# Designing a minibinder against shikimate kinase

The target is shikimate kinase from Lactobacillaceae.

Target sequence: MKAIIIGFMGSGKTTVSRLLAQKLGCRAFDLDEYIVENERRSVKQIFEEDGEDYFRKREHELLLEILKEDAVLATGGGTPLREDNRMAMKNAGVPVILLEASSKETFERLQGDDTRPLATGLDETSLGNLKNQRRQAYEECADYAIKTDEMTPLEITEKISELL

Starting binder: MSVYELGRKFLEGYPELVEMAEKIGEAESEEEVREEVIKLLERMKEMGKSKEFAALFLLQVAYFNFPVLESILDEVFEEFYSQ

Modelled complex:
Amino acid sequence: MKAIIIGFMGSGKTTVSRLLAQKLGCRAFDLDEYIVENERRSVKQIFEEDGEDYFRKREHELLLEILKEDAVLATGGGTPLREDNRMAMKNAGVPVILLEASSKETFERLQGDDTRPLATGLDETSLGNLKNQRRQAYEECADYAIKTDEMTPLEITEKISELL
Amino acid sequence: MSVYELGRKFLEGYPELVEMAEKIGEAESEEEVREEVIKLLERMKEMGKSKEFAALFLLQVAYFNFPVLESILDEVFEEFYSQ
Repeated sequence: MKAIIIGFMGSGKTTVSRLLAQKLGCRAFDLDEYIVENERRSVKQIFEEDGEDYFRKREHELLLEILKEDAVLATGGGTPLREDNRMAMKNAGVPVILLEASSKETFERLQGDDTRPLATGLDETSLGNLKNQRRQAYEECADYAIKTDEMTPLEITEKISELL
Repeated sequence: MSVYELGRKFLEGYPELVEMAEKIGEAESEEEVREEVIKLLERMKEMGKSKEFAALFLLQVAYFNFPVLESILDEVFEEFYSQ
């Protein structure tokens, strides 16, 4: 394994992982796509036939398998939320790179842009806590964080290659 | 409260969006998935929700309720917000 890319949806991790793999002369893996290919079933079929717990177990098993490859791996946004997956990535002996498109302005708009349901402000608190717990999980396993605001995928890729 | 409980609670606040997301899980083709994701993103934008809200919502949908391939959702999301 050469590098592991994690991050929120919209962070550019898929594009960056492909560019980095091209630069390094290796394969790019997407964990969710690898699960589907290995199971020869859609994610929907896996959940309907064997359930979510089975999918999460397969996710971890196939993560361990991919970590042995000479490649760049992009994980799903949910992969770092499980402790077993975080530990596997931390113990892989390769850089785990968090791509974040977070800015203080964007964060402040999310808090102020929250349309409250007619029920009390529980949704606003839940949203903030959810975002913070996800960020905390990502930071726990990441070796480096790159703020991708105002950067092209190519610029992000070059910055990552300097960390390797 | 666990991240799983927070995710469910977040989704409970937006039943219209969850109903729309159910159509993504019912889609029979990648093209149908893309169409339903675009409709959902358009609705969230119409409601004044930020790009970051939409990213978090789709991530919760992919993780908890509608196990659609996240790479497809991510691709549509990036195309939608590249305009």

All structures and outcomes here are computed predictions, and none has been checked by experiment.

1. What does Gln60→Trp, in the binder's fourth helix, do to the starting design? Predicted affinity falls. Neither version can be placed reliably on the target, so contacts cannot explain the result. The starting design remains the reference, the best design so far, on which the next trial builds.

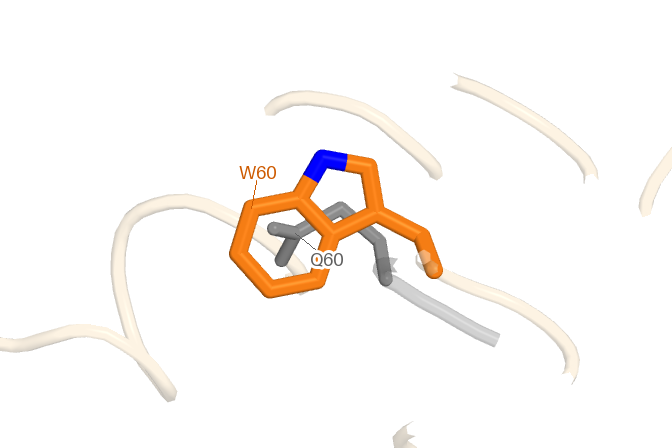
Gln60→Trp, with the old binder laid onto the new pose, the old side chain gray and the new one orange; target residues, otherwise blue, are too distant to appear. Each close-up shows one of several predicted models, with close polar atoms joined by dashes; a bond that most other predictions lack is treated as absent in the text.

2. How does the binder fare with Pro67→Gly/Glu78→Leu? Predicted affinity rises sharply. A defined binding position emerges, with loop residue Gly67 grazing target Lys44 and Leu78, in helix 5, resting against target Gly10. A freer loop or a new nonpolar contact could be responsible. Both mutations enter the reference.

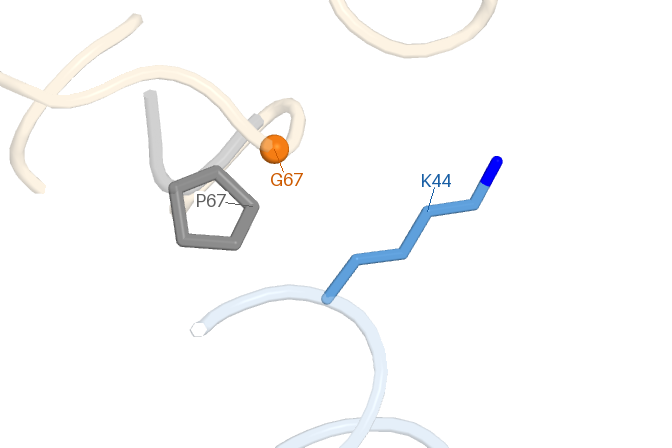
Pro67→Gly near target Lys44, with the old binder laid onto the new pose.

3. What follows from Val3→Ile/Leu69→Pro? Predicted affinity is lower, and the binder's placement becomes uncertain. In the reference, Val3 of helix 1 meets target Leu81 and Gln133, with a backbone hydrogen bond to the latter, while loop residue Leu69 lies against target Asp32 and Glu33. Isoleucine may crowd its site, or proline may distort the loop.

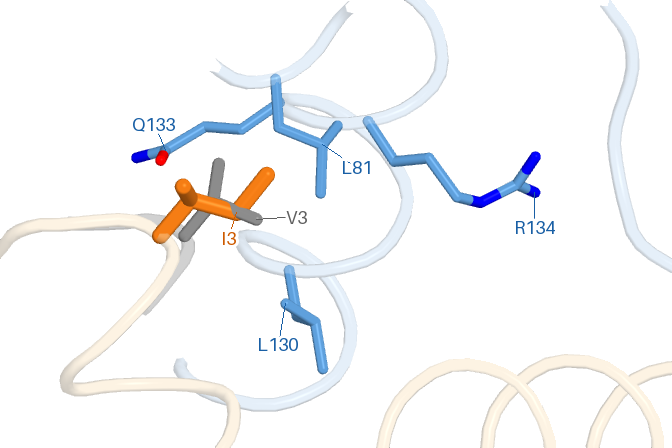
Val3→Ile beside target Leu81, Leu130, Gln133 and Arg134.

4. Does Met47→Gln/Ser50→Glu help or hurt? Predicted affinity falls steeply. Met47 in helix 3 skims target Arg116 and loop residue Ser50 contacts target Arg109, but the variant has no dependable binding position. Nearby arginines apparently do not ensure that an added acid will help.

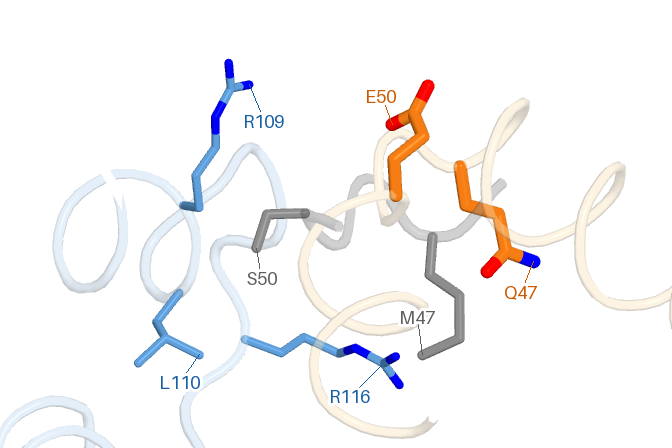
Met47→Gln/Ser50→Glu laid onto the earlier pose, near target Arg109, Leu110 and Arg116.

5. What happens with Phe10→Leu/Leu56→Phe, in helices 1 and 4? The pair lowers predicted affinity. Phe10 nestles against target Leu122, Leu127 and Leu130, whereas Leu10 only brushes Leu118 and Leu122. Position 56 keeps target Leu130 and trades Lys131 for Phe8. Poorer coverage of the target's hydrophobic leucine patch is a plausible cause, though neither mutation is tested alone.

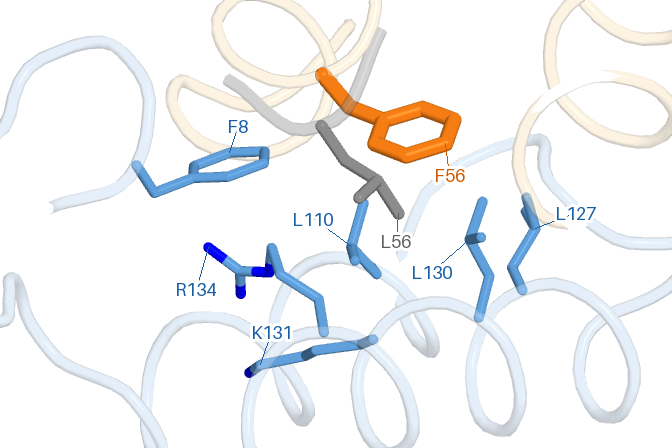
Leu56→Phe among target Phe8, Leu127, Leu130 and Lys131.

6. What is the effect of Leu59→Ala in helix 4? Predicted affinity is higher, and Ala59 joins the reference. Leucine presses against target Met9 and Arg134, which alanine hardly reaches. Binder Glu70 now meets Met9 in place of binder Asp74 and Phe77, and Asp74 gains a hydrogen bond to the backbone of target Gly12. Removing bulk may let helix 5 settle better against this target loop.

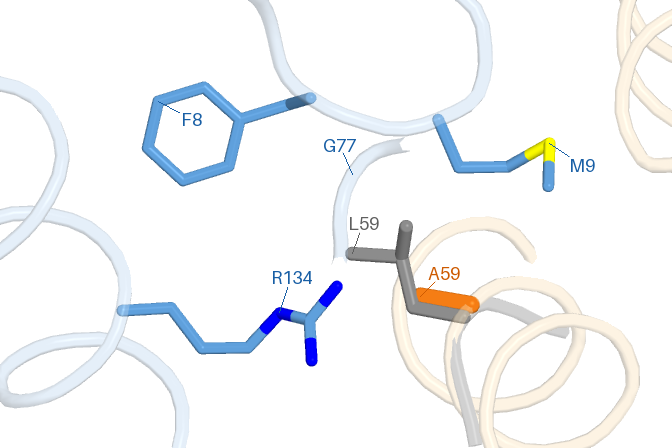
Leu59→Ala with target Phe8, Met9, Gly77 and Arg134.

7. Where does Asn65→Gly/Asp74→Glu lead? Predicted affinity rises, and both mutations are kept. Loop residue Asn65 leans on target Val43 and Phe47, which glycine merely grazes. In helix 5, Glu74 keeps aspartate's hydrogen bonds to the backbone of target Gly10 and Gly12, adds others at Ser11 and Lys13, and forms a salt bridge with Lys13. The longer acid probably reaches these backbone amides more easily, although Gly65 may also contribute.

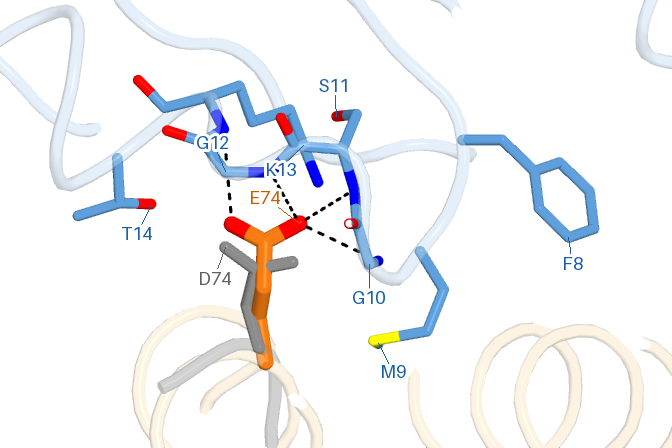
Asp74→Glu beside the target stretch from Phe8 to Thr14.

8. How does Phe10→Trp/Gly13→Gln, in helix 1, compare with the reference? Its predicted affinity is much lower. Position 10 keeps target Leu130 but exchanges Leu127 for Ser126. Gln13 lightly touches target Asp123 and Ser126, where glycine has no lasting partner. Binder Tyr14 and Lys49 gain polar links to Asp123, but the added bulk may spoil the fit on the leucine patch.

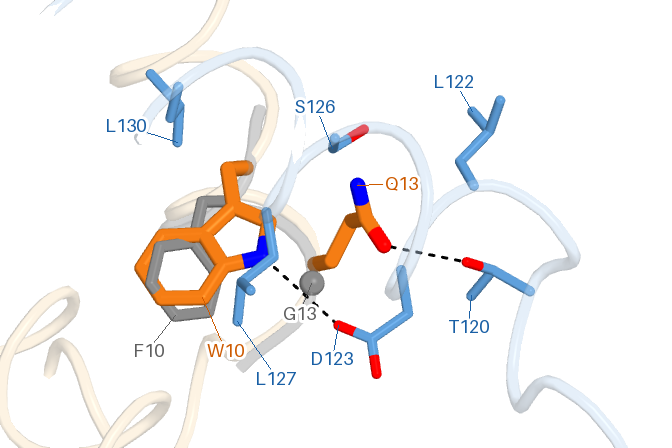
Phe10→Trp/Gly13→Gln with target Asp123, Ser126, Leu127 and Leu130.

9. What does Phe10→Trp do alone? Predicted affinity falls. Tryptophan retains target Leu127 but loses Leu130, suggesting that phenylalanine better matches this surface. The steeper fall in trial 8 implies that Gln13 carries a further cost, at least alongside Trp10.

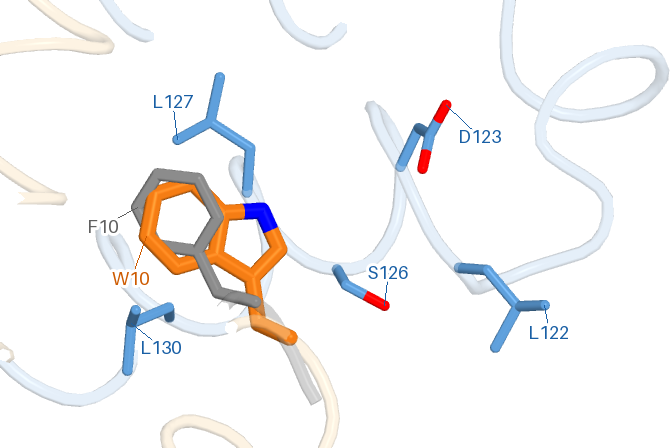
Phe10→Trp near target Leu122, Leu127 and Leu130.

10. What comes of Leu58→Lys/Gly65→Asp? Predicted affinity is far lower, and no reliable binding position remains. In the reference, Leu58 of helix 4 sits against target Met9, and Gly65 skims target Val43, Lys44 and Phe47. Each mutation brings charge to largely nonpolar partners, so either could be responsible.

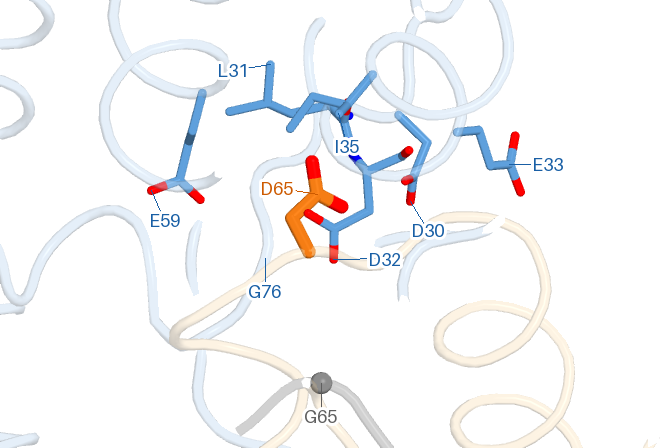
Gly65→Asp laid onto the earlier pose, with target Asp30, Asp32, Glu33 and Glu59.

11. How does the design respond to Tyr4→Phe/Gln60→Lys? Predicted affinity falls. Without its hydroxyl, residue 4 in helix 1 loses a hydrogen bond to target Glu52 and lies against Leu81 and Arg82 instead. Lys60 contacts target Leu130, which Gln60 only brushes, while binder Phe10, Phe53 and Tyr63 lose some packing. The missing hydrogen bond may matter, but so may the new charge.

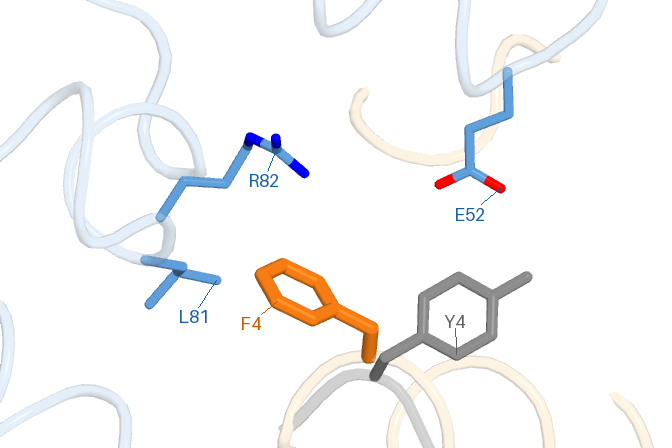
Tyr4→Phe with target Glu52, Leu81 and Arg82.

12. What results from Leu6→Lys in helix 1? There is a large fall in predicted affinity. Leucine fits against target Ser126, Asn129 and Leu130. Lysine instead hydrogen-bonds to target Gln133, and binder Val3 loses its backbone bond to that residue. The new polar contact seems a poor replacement for leucine's packing along the target helix.

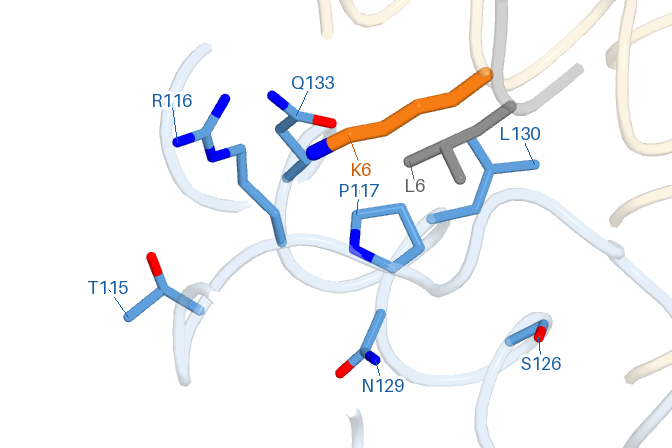
Leu6→Lys beside target Ser126, Asn129, Leu130 and Gln133.

13. What do the loop mutations Lys49→Trp/Phe66→Ile bring? Predicted affinity is higher, and this variant becomes the reference. Neither position holds a steady target contact before or after, so direct contacts do not explain it. The effect may be indirect: binder Glu22 gains a backbone hydrogen bond to target Lys44, binder Phe53 reaches target Leu110, and binder Leu69 reaches target Val36.

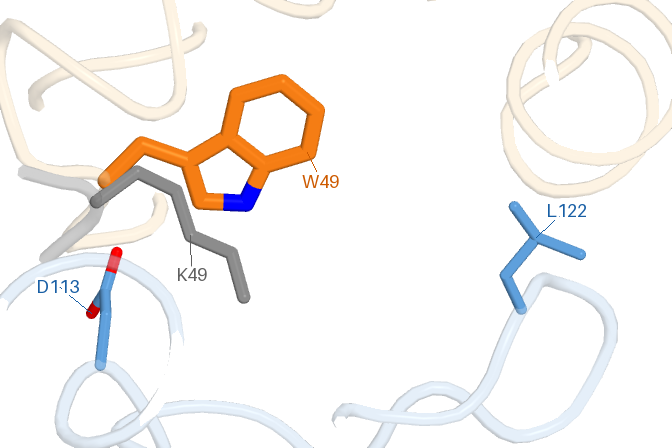
Lys49→Trp with target Asp113 and Leu122.

14. How does Gly13→Asn/Phe53→His turn out? Predicted affinity is essentially unchanged, and the reference stands. Position 13 trades a backbone hydrogen bond to target Thr120 for packing against Leu122. In helix 4, His53 keeps target Leu127 but loses Leu110. The gains and losses may offset each other.

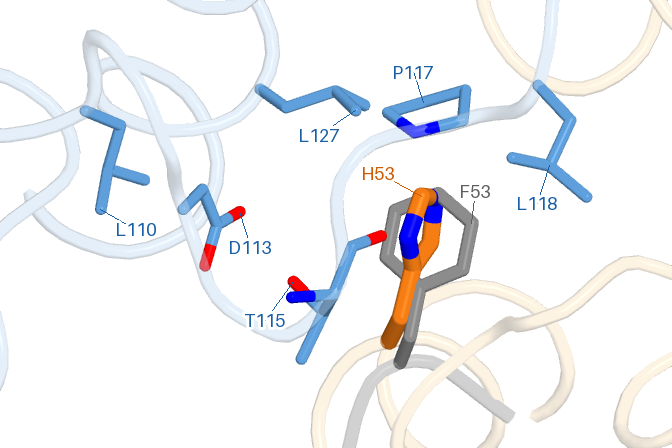
Phe53→His among target Leu110, Pro117, Leu118 and Leu127.

15. What does Leu78→Ala do in helix 5? It lowers predicted affinity. Alanine loses leucine's contact with target Gly10, and binder Tyr4 loses its packing against target Glu52. A larger nonpolar side chain seems useful here, which suggests that Leu78 contributes to the rise in trial 2.

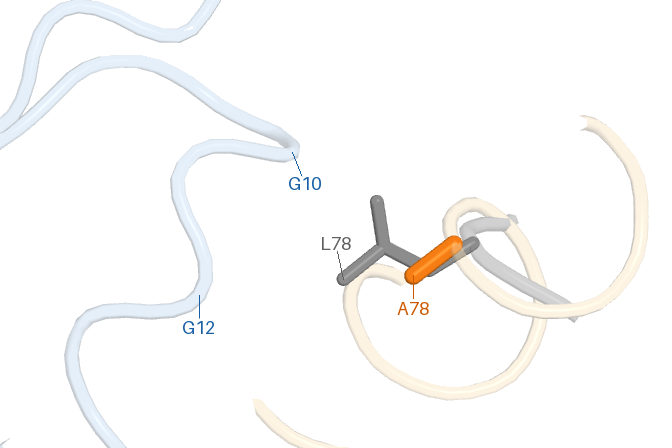
Leu78→Ala near target Gly10 and Gly12.

16. What is the outcome of Leu6→Lys/Leu69→Phe? Predicted affinity is lower. Phe69 keeps target Asp32, Glu33 and Val36 and adds Val43. Lys6, however, only grazes the partners of Leu6, and binder Met1 and Val3 lose their backbone hydrogen bonds to target Gln133. Trial 12 points to lysine as the likely cause. Phe69 might soften the loss, but the two trials have different references.

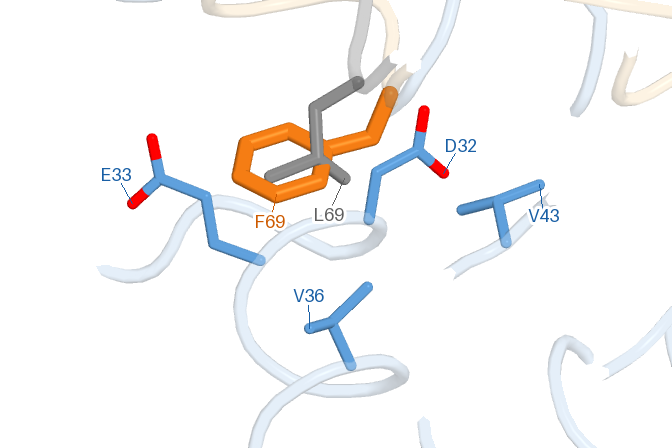
Leu69→Phe with target Asp32, Glu33, Val36 and Val43.

17. How does the loop mutation Gly65→Met fare? Predicted affinity falls sharply. Methionine lies against target Val43, Phe47 and Phe55, a region glycine scarcely touches. Yet binder Tyr4 loses its hydrogen bond and packing with target Glu52, and binder Glu22 loses its bond to target Lys44. Filling this space may push the binder away from more valuable contacts.

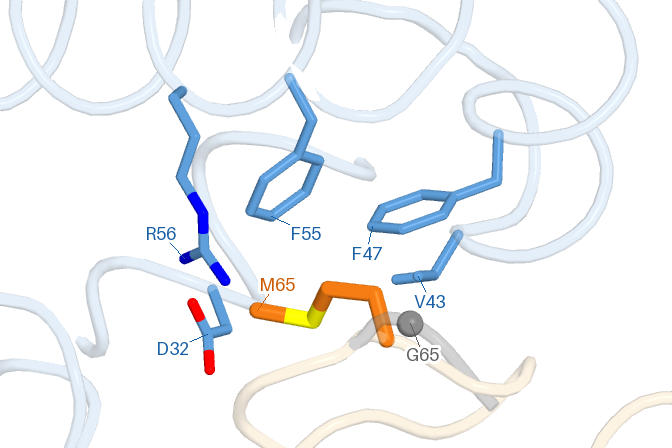
Gly65→Met among target Val43, Phe47 and Phe55.

The best design overall comes from trial 13 and carries Lys49→Trp/Leu59→Ala/Asn65→Gly/Phe66→Ile/Pro67→Gly/Asp74→Glu/Glu78→Leu. Its predicted affinity is far higher than that of the starting design, and its interface is modelled with confidence.

Final binder: MSVYELGRKFLEGYPELVEMAEKIGEAESEEEVREEVIKLLERMKEMGWSKEFAALFLAQVAYFGIGVLESILEEVFLEFYSQ

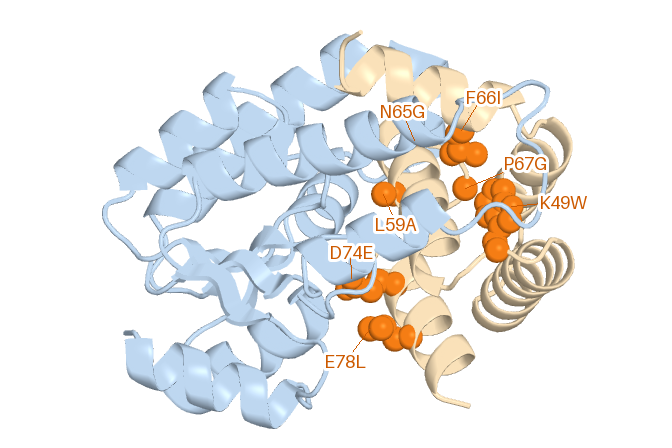
The final complex, with the target pale blue, the binder pale orange and side chains that differ from the start as orange spheres.

The predictions favor a binder that offers both acids and nonpolar packing to the target stretch from Met9 to Lys13. Binder Glu74 hydrogen-bonds to its backbone and, like binder Glu70, pairs with target Lys13. Binder Leu58 and Leu73 cover target Met9, while binder Phe77 and Leu78 cover target Gly10. The target's leucine patch favors well-fitted hydrophobic side chains, notably binder Leu6 and Phe10, supported by Leu56. Hydrogen bonds from binder Tyr4 to target Glu52 and from the binder's N-terminal backbone to target Gln133 extend the interface, as does packing by binder Tyr63 and Leu69.

Small residues are favored at binder positions 59 and 65, while Gly67, Trp49 and Ile66 are supported only as members of pairs. The predictions argue against lysine at 6, tryptophan at 10, methionine at 65, alanine at 78, and charges placed together at 58 and 65. They favor side chains that preserve the fit of the whole interface over those that merely add local contacts.